Engineer: Which surface does this nanobody cover on its target, a DUF5071 domain-containing protein from an unclassified Mesorhizobium?

Target sequence: MCREWSQMIDAQRLLPRSKRDVDSIPFIIKAGYPAIAPILDELLDWTADSNWPVARPLADFLVTLGHR

Starting nanobody: QVQLQESGGGLVQAGGSLRLSCTTSGFTVSTYNVSWFRQAPGEEREFVGAILRRSGYTDYADSVEGRFTISRDNAKNTFYLQMNSLKTEDTAVYYCARLSPGGRRISDPNDMDVWGQGTQVTVSS

In silico complex, binder last:
Amino acid sequence: MCREWSQMIDAQRLLPRSKRDVDSIPFIIKAGYPAIAPILDELLDWTADSNWPVARPLADFLVTLGHR
Amino acid sequence: QVQLQESGGGLVQAGGSLRLSCTTSGFTVSTYNVSWFRQAPGEEREFVGAILRRSGYTDYADSVEGRFTISRDNAKNTFYLQMNSLKTEDTAVYYCARLSPGGRRISDPNDMDVWGQGTQVTVSS
Repeated sequence: MCREWSQMIDAQRLLPRSKRDVDSIPFIIKAGYPAIAPILDELLDWTADSNWPVARPLADFLVTLGHR
Repeated sequence: QVQLQESGGGLVQAGGSLRLSCTTSGFTVSTYNVSWFRQAPGEEREFVGAILRRSGYTDYADSVEGRFTISRDNAKNTFYLQMNSLKTEDTAVYYCARLSPGGRRISDPNDMDVWGQGTQVTVSS
């Protein structure tokens, strides 16, 4: 099975559905890097407002990757 | 020099529609988050909505969600605010603003580095 194709399709399904979709965050963290590499730019968008419920847990996770 | 200029404001009856434009110069519109704010007399600037630079996702204040739509046209260097089902409480000066590169909140006026001059929207009953 081609991991790269499956990884890209599966990674898109991990994205939050809204600024309030905090339930998606544990799955993103569990997948981790490099599985989430295809969606990193879009995950950064979800940190665009620190008041969003998803923003702090995502920002904290992304810092652990050294992405900042 | 970086500039933003709003246009399209005016007088409209409640229940009506209006489209505002924010024409930009001096930066590529897809590389910055842009927010719309409004200010009624005697009040602070209030977040209306924003468009995110990477995904193009839009976020809205609860008071306008479902009625207002933000979009952008990269070829025209322009952001739009489509306002439908207007109410008298939507009466305000509307501003577009660019989030500073170090800004942390698209909803916070203090995190914007460039502002337009504003355009008046008046909704009559």

Analyst: It covers an acidic helix and the following loop, from target Asp41 to Trp52, along with target Lys19 and Arg20. The binder's CDR2 lies against the helix, while CDR3 meets the loop. Numbering is sequential along each chain and follows no antibody scheme. Every structure and binding effect here is computed, not measured.

Engineer: The first candidate has arginine in place of Ser107, a CDR3 residue that hydrogen-bonds to target Asp49. How does it compare?

Analyst: The mutation is predicted to be neutral, so the starting design remains the incumbent. Arginine forms a salt bridge with target Asp49 but approaches target Lys19, whose like charge may cancel the benefit.

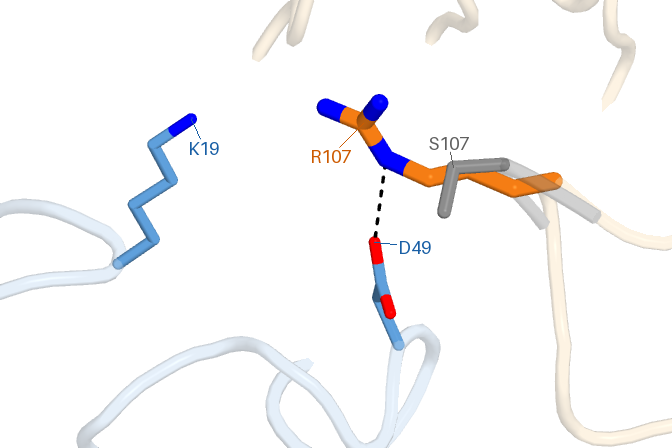
Arginine (orange) in place of binder Ser107 (gray) is shown with target Lys19 and Asp49 (blue). Throughout, dashed lines are the polar contacts of just the one model drawn; some don't hold up in repeat predictions, and the text doesn't count them.

Engineer: What about threonine in place of Tyr57 and lysine in place of Arg104? The CDR2 tyrosine rests against target Trp46, and the CDR3 arginine bonds backbone to backbone with target Ser50.

Analyst: Predicted binding is stronger, and both mutations enter the incumbent. Threonine touches target Asp45 as well as Trp46, while lysine keeps the backbone bond. This candidate alone cannot separate their contributions.

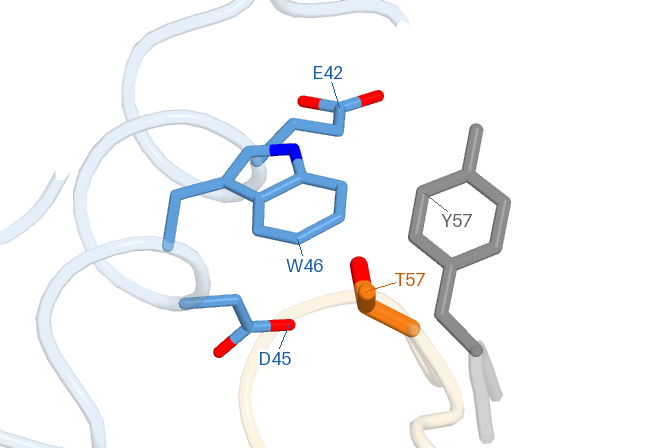
Threonine in place of binder Tyr57 appears with target Glu42, Asp45 and Trp46.

Engineer: Binder Leu52 lies against target Asp45, Ala48 and Trp52, and binder Arg105 against target Asp49 and Asn51. What comes of histidine in place of Leu52 with tyrosine in place of Arg105?

Analyst: Predicted binding is far weaker, and no reliable binding arrangement emerges. Either ring might fit poorly, but the cause is unresolved.

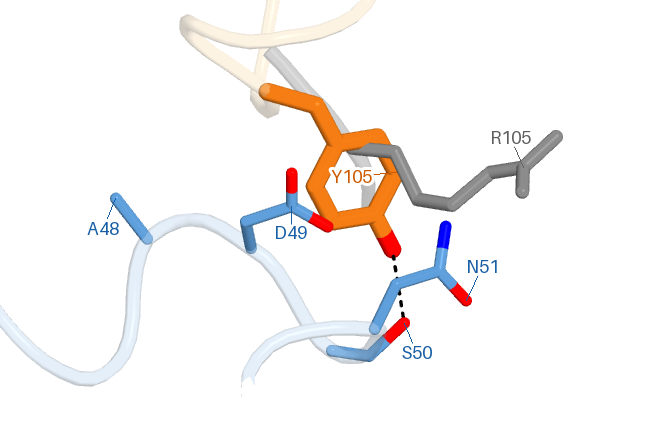
Tyrosine in place of binder Arg105 appears with target Asp49 and Asn51.

Engineer: And arginine back in place of Lys104, whose backbone pairs with target Ser50?

Analyst: That is predicted to be neutral, and lysine stays. The backbone bond persists, and binder Tyr60 gains one to target Lys19. This points to Thr57 as the source of the earlier gain.

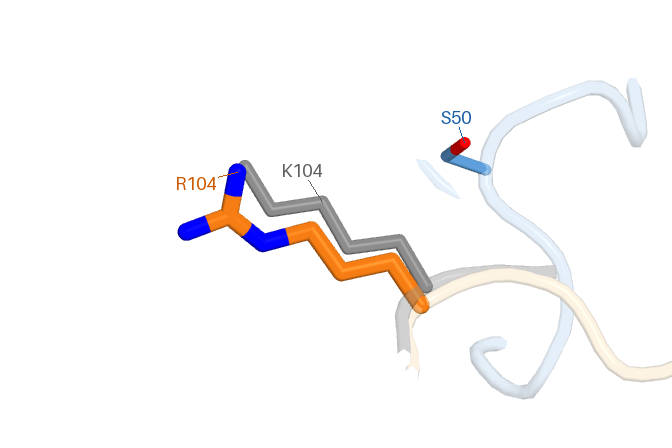
Arginine in place of binder Lys104 is drawn beside target Ser50.

Engineer: Consider aspartate in place of Asn33 and asparagine in place of Ser107. Asn33, in CDR1, grazes target Ala48, while the serine bonds to target Asp49.

Analyst: The pair is predicted to be severely damaging, leaving the binder's placement uncertain. Extra negative charge near an acidic surface could contribute, though neither mutation is isolated.

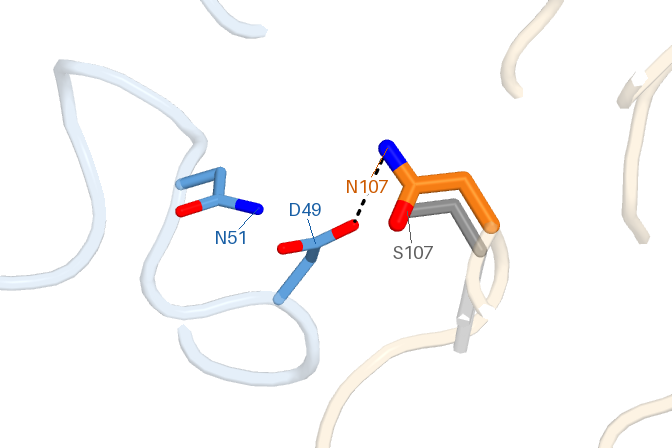
Asparagine in place of binder Ser107 appears with target Asp49 and Asn51.

Engineer: What about valine in place of that lightly engaged Asn33, with histidine in place of Arg54? This CDR2 arginine lies along target Asp41, Leu44 and Asp45.

Analyst: Predicted binding is much weaker, with no trustworthy pose. Histidine lacks arginine's reach and most of its charge, which may matter here, but valine could also be responsible.

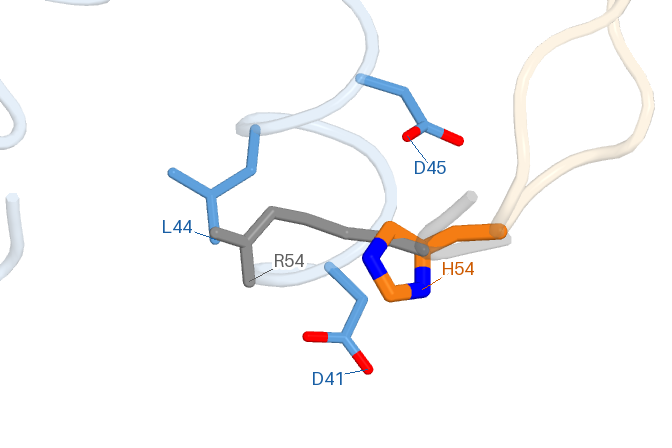
Histidine in place of binder Arg54 appears with target Asp41, Leu44 and Asp45.

Engineer: Next comes aspartate in place of Ser55 with asparagine in place of Gly56. The serine touches target Glu42 and bonds to target Asp45, which the glycine only brushes.

Analyst: These are predicted to be strongly deleterious. The complex is too uncertain for reading contacts, although repulsion between the new aspartate and the acidic helix is plausible.

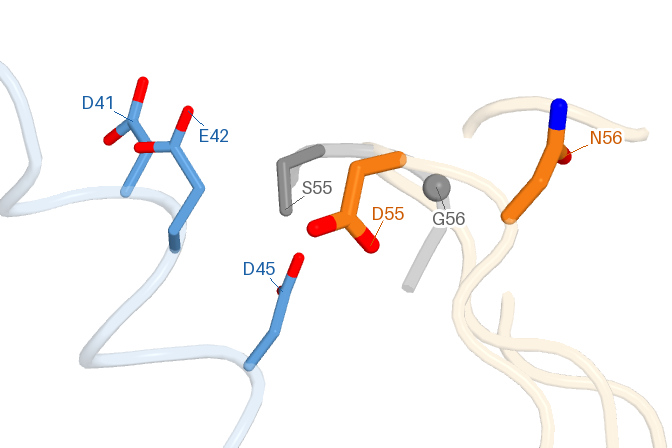
Aspartate and asparagine in place of binder Ser55 and Gly56 appear with target Asp41, Glu42 and Asp45.

Engineer: How does serine fare in place of Arg105, which leans on target Asp49 and Asn51?

Analyst: It is predicted to be beneficial and joins the incumbent. Serine hydrogen-bonds to target Asp49, and binder Lys104 adds a bond to target Ser50. Binder Ser107 loses its bonds to target Asp49, and binder Ile106 leaves target Ala48. The smaller residue may let CDR3 settle more favorably despite those losses.

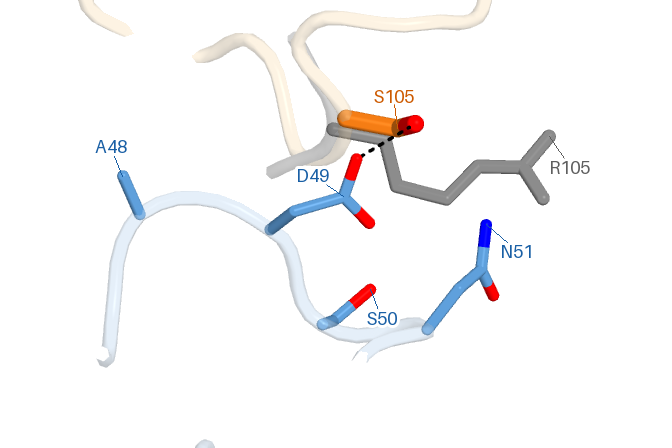
Serine in place of binder Arg105 appears with target Ala48, Asp49, Ser50 and Asn51.

Engineer: Binder Thr57 now bonds to target Asp45 and touches target Trp46, while binder Lys104 holds target Ser50. What happens with tyrosine in place of Thr57 and arginine in place of Lys104?

Analyst: Predicted binding is far weaker. Tyrosine keeps target Trp46 but gives up Asp45, and gains elsewhere do not compensate. Since arginine at 104 is neutral in the earlier comparison, tyrosine is the likelier cause.

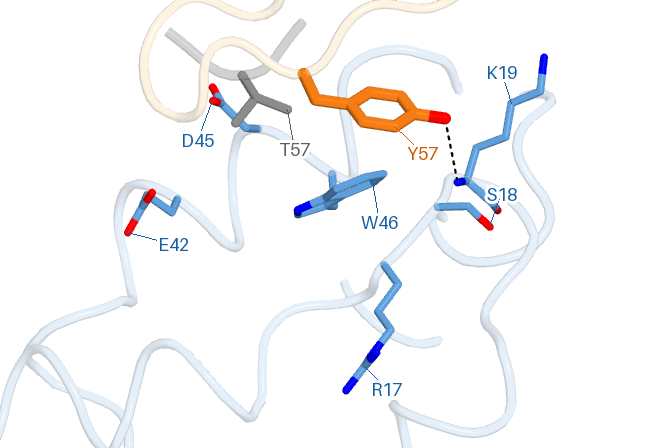
Tyrosine in place of binder Thr57 appears with target Lys19, Asp45 and Trp46.

Engineer: And leucine in place of Arg53, which skims target Asp45, plus arginine in place of Ser105, which bonds to target Asp49?

Analyst: Together they are predicted to be very damaging. Leucine stays peripheral, arginine trades the serine's bond for packing on target Asp49 and Asn51, and binder Thr57 loses its bond to target Asp45. Losing Ser105 probably explains part of it.

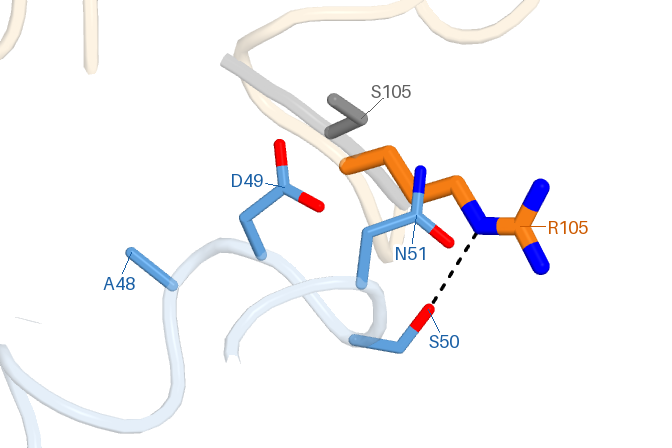
Arginine in place of binder Ser105 appears with target Asp49 and Asn51.

Engineer: Binder Asp59, in CDR2, forms a salt bridge with target Lys19 and touches target Trp52. What about lysine in place of Asp59, with alanine in place of Ser105, the partner of target Asp49?

Analyst: Predicted binding weakens sharply. Lysine lies against target Trp46 and Trp52 with no salt bridge, and alanine touches target Asp49 without the hydrogen bond. Either loss could matter.

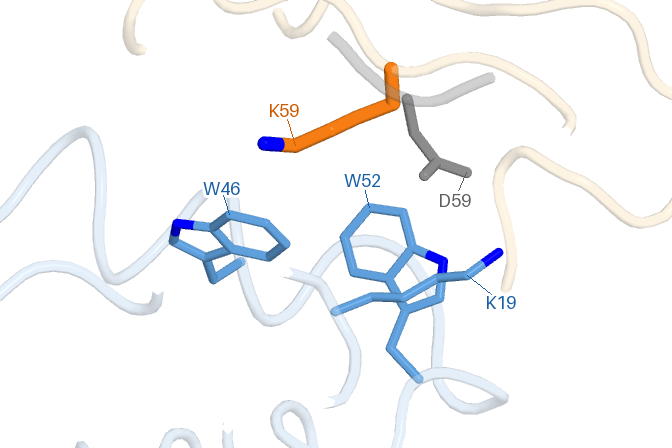
Lysine in place of binder Asp59 appears with target Lys19, Trp46 and Trp52.

Engineer: What does leucine do in place of Ile106, which contacts target Asp49 and Trp52 from CDR3?

Analyst: It is predicted to be tolerated, leaving the incumbent unchanged. Leucine preserves the packing and the backbone bond to target Asp49, so either hydrophobic shape seems to fit. Binder Thr57 loses contact with target Asp45 at no evident cost.

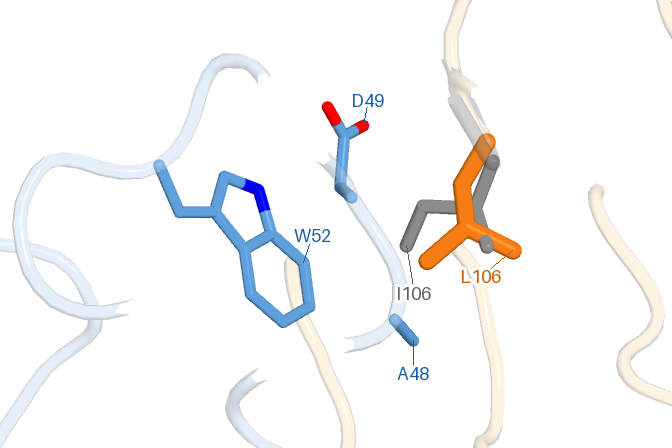
Leucine in place of binder Ile106 appears with target Ala48, Asp49 and Trp52.

Engineer: Take tyrosine in place of Thr57 with asparagine in place of Lys104. The threonine engages target Asp45 and Trp46, and the lysine target Ser50.

Analyst: This candidate is predicted to be highly deleterious. Asparagine retains the backbone bonds, whereas tyrosine again loses target Asp45, and binder Ser55 loses its packing against the helix. The ring may be too bulky for this part of CDR2.

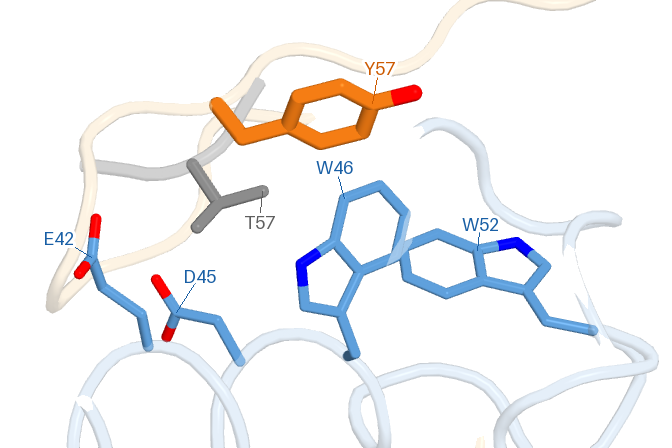
Tyrosine in place of binder Thr57 appears with target Glu42, Asp45, Trp46 and Trp52.

Engineer: And lysine in place of Arg54, which spans target Asp41, Leu44 and Asp45?

Analyst: Predicted binding is far weaker despite the conserved charge. Lysine loses target Leu44 and the backbone bond to target Asp45, and binder Thr57 also disengages from that aspartate. Arginine's length and flat tip apparently help seat the loop.

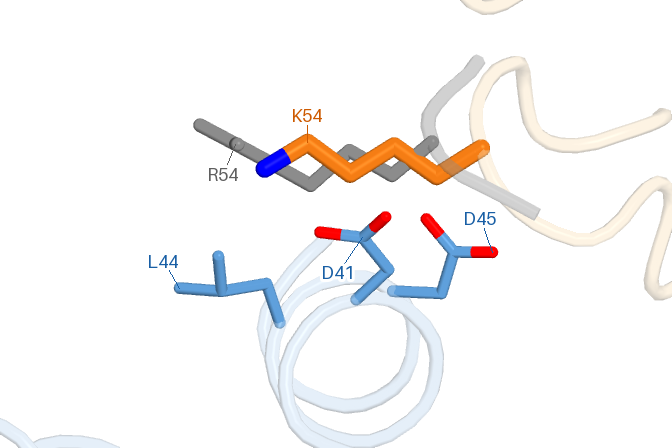
Lysine in place of binder Arg54 appears with target Asp41, Leu44 and Asp45.

Engineer: What about histidine in place of both Thr57 and Ile106? The former meets target Asp45 and Trp46, the latter target Asp49 and Trp52.

Analyst: The combination is predicted to be badly damaging and yields no dependable pose. Crowding at 57 or added polarity at 106 could explain it.

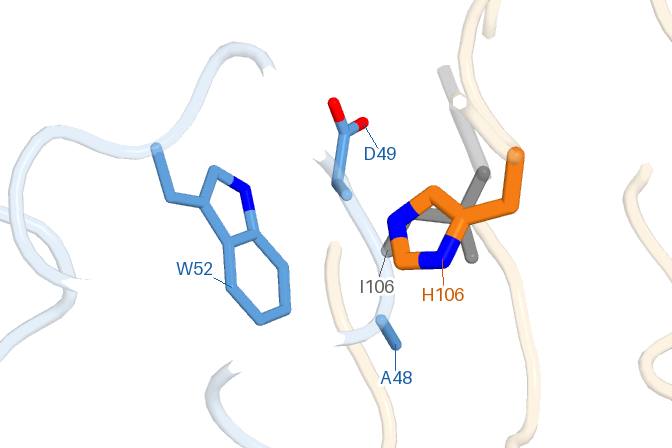
Histidine in place of binder Ile106 appears with target Ala48, Asp49 and Trp52.

Engineer: Another candidate has glycine in place of Ser55 and leucine in place of Ile106. The serine touches target Asp41 and Glu42 and bonds to target Asp45; the isoleucine meets target Asp49 and Trp52.

Analyst: It is predicted to be advantageous and becomes the incumbent. The backbones of binder Gly55, Gly56 and Thr57 now all hydrogen-bond to target Asp45, while leucine keeps isoleucine's contacts. Leucine alone is neutral, so glycine probably drives the gain, perhaps by letting the loop curl around the carboxylate.

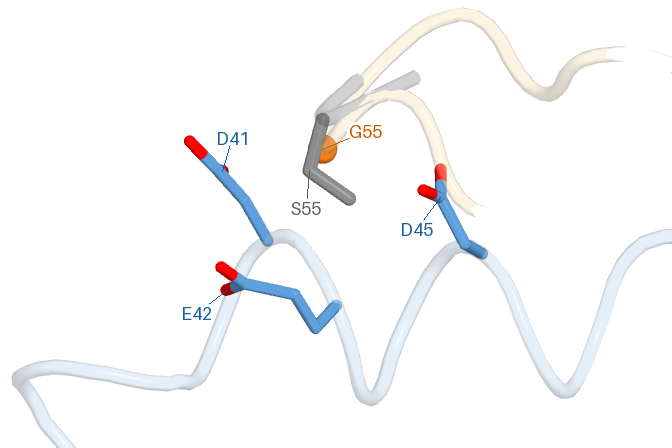
Glycine in place of binder Ser55 appears with target Asp41, Glu42 and Asp45.

Engineer: How about isoleucine in place of Asp59, the salt-bridge partner of target Lys19?

Analyst: Predicted binding is weaker. Isoleucine touches target Trp46 and Trp52, but the bridge disappears, as does another between binder framework Asp62 and target Arg20. Hydrophobic contact seems a poor substitute for those charge pairs.

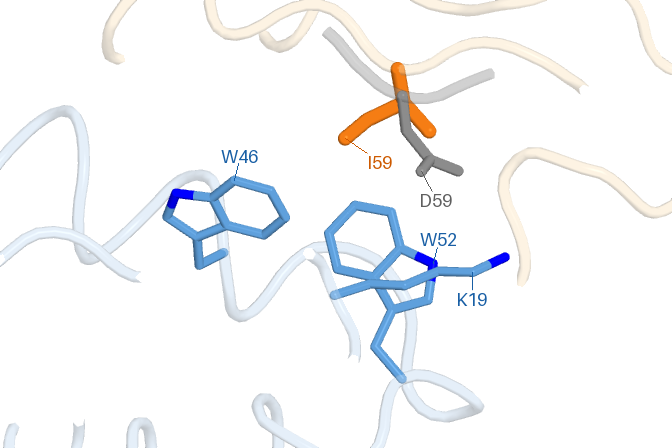
Isoleucine in place of binder Asp59 appears with target Lys19, Trp46 and Trp52.

Engineer: And arginine alone in place of Ser105, which still bonds to target Asp49?

Analyst: That mutation is predicted to be deleterious. Arginine touches and hydrogen-bonds to target Asn51 instead, suggesting that a short link to target Asp49 suits this position better.

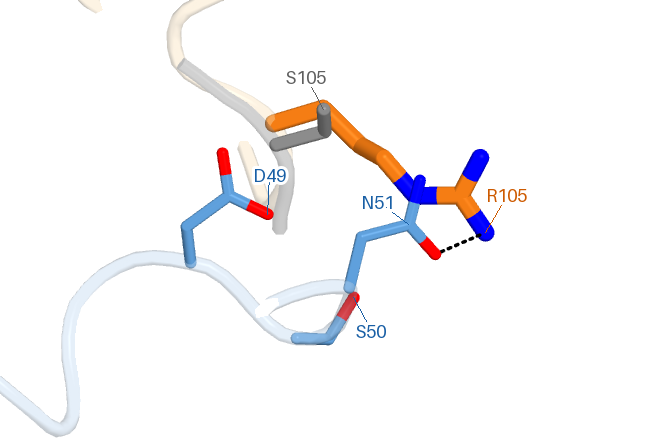
Arginine in place of binder Ser105 appears with target Asp49, Ser50 and Asn51.

Engineer: What of lysine in place of Arg53 with histidine in place of Thr57? The arginine hardly reaches target Asp45, while the threonine bonds to it and touches target Trp46.

Analyst: Predicted binding is much weaker. Lysine remains marginal, and histidine keeps only target Trp46. That echoes tyrosine and suggests a poor fit for rings at 57, though lysine's share is unknown.

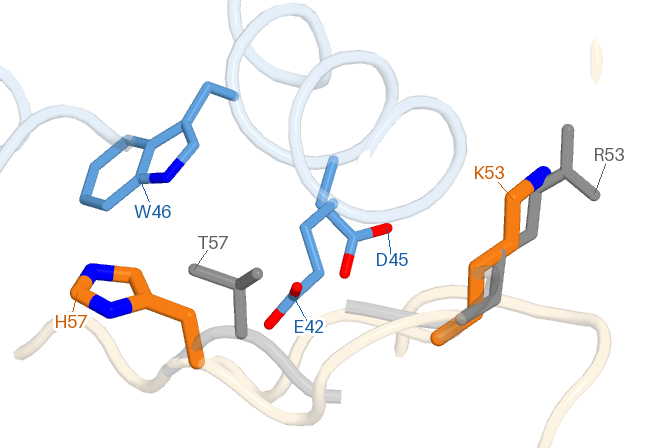
Histidine and lysine in place of binder Thr57 and Arg53 appear with target Glu42, Asp45 and Trp46.

Engineer: Which design comes out best overall?

Analyst: The incumbent carrying glycine in place of Ser55, threonine in place of Tyr57, lysine in place of Arg104, serine in place of Arg105 and leucine in place of Ile106. Its predicted binding is far stronger than the starting design's, and its interface is confidently modelled.

Final nanobody: QVQLQESGGGLVQAGGSLRLSCTTSGFTVSTYNVSWFRQAPGEEREFVGAILRRGGTTDYADSVEGRFTISRDNAKNTFYLQMNSLKTEDTAVYYCARLSPGGKSLSDPNDMDVWGQGTQVTVSS

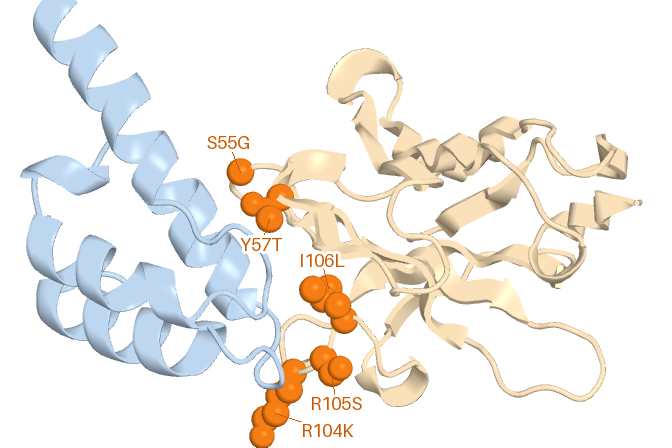
The final complex shows the target in pale blue, the binder in pale orange and the changed side chains as orange spheres.

Engineer: So what does this target want from a binder?

Analyst: The predictions favor a compact CDR2 that surrounds target Asp45 with hydrogen bonds, using glycines at 55 and 56 and threonine at 57. Binder Arg54 reaches along the helix, Leu52 supplies hydrophobic packing, and the binder's acidic Asp59 and Asp62 pair with target Lys19 and Arg20. In CDR3, they favor small, polar serine at 105 for target Asp49, and leucine or isoleucine at 106 against target Trp52. Position 104 works through its backbone and accepts lysine or arginine.

They argue against replacing binder Arg54, even with lysine, removing the negative charge at 59, or restoring arginine at 105. Rings at 57 and added negative charge facing the acidic helix also look unfavorable, though that evidence comes from paired mutations.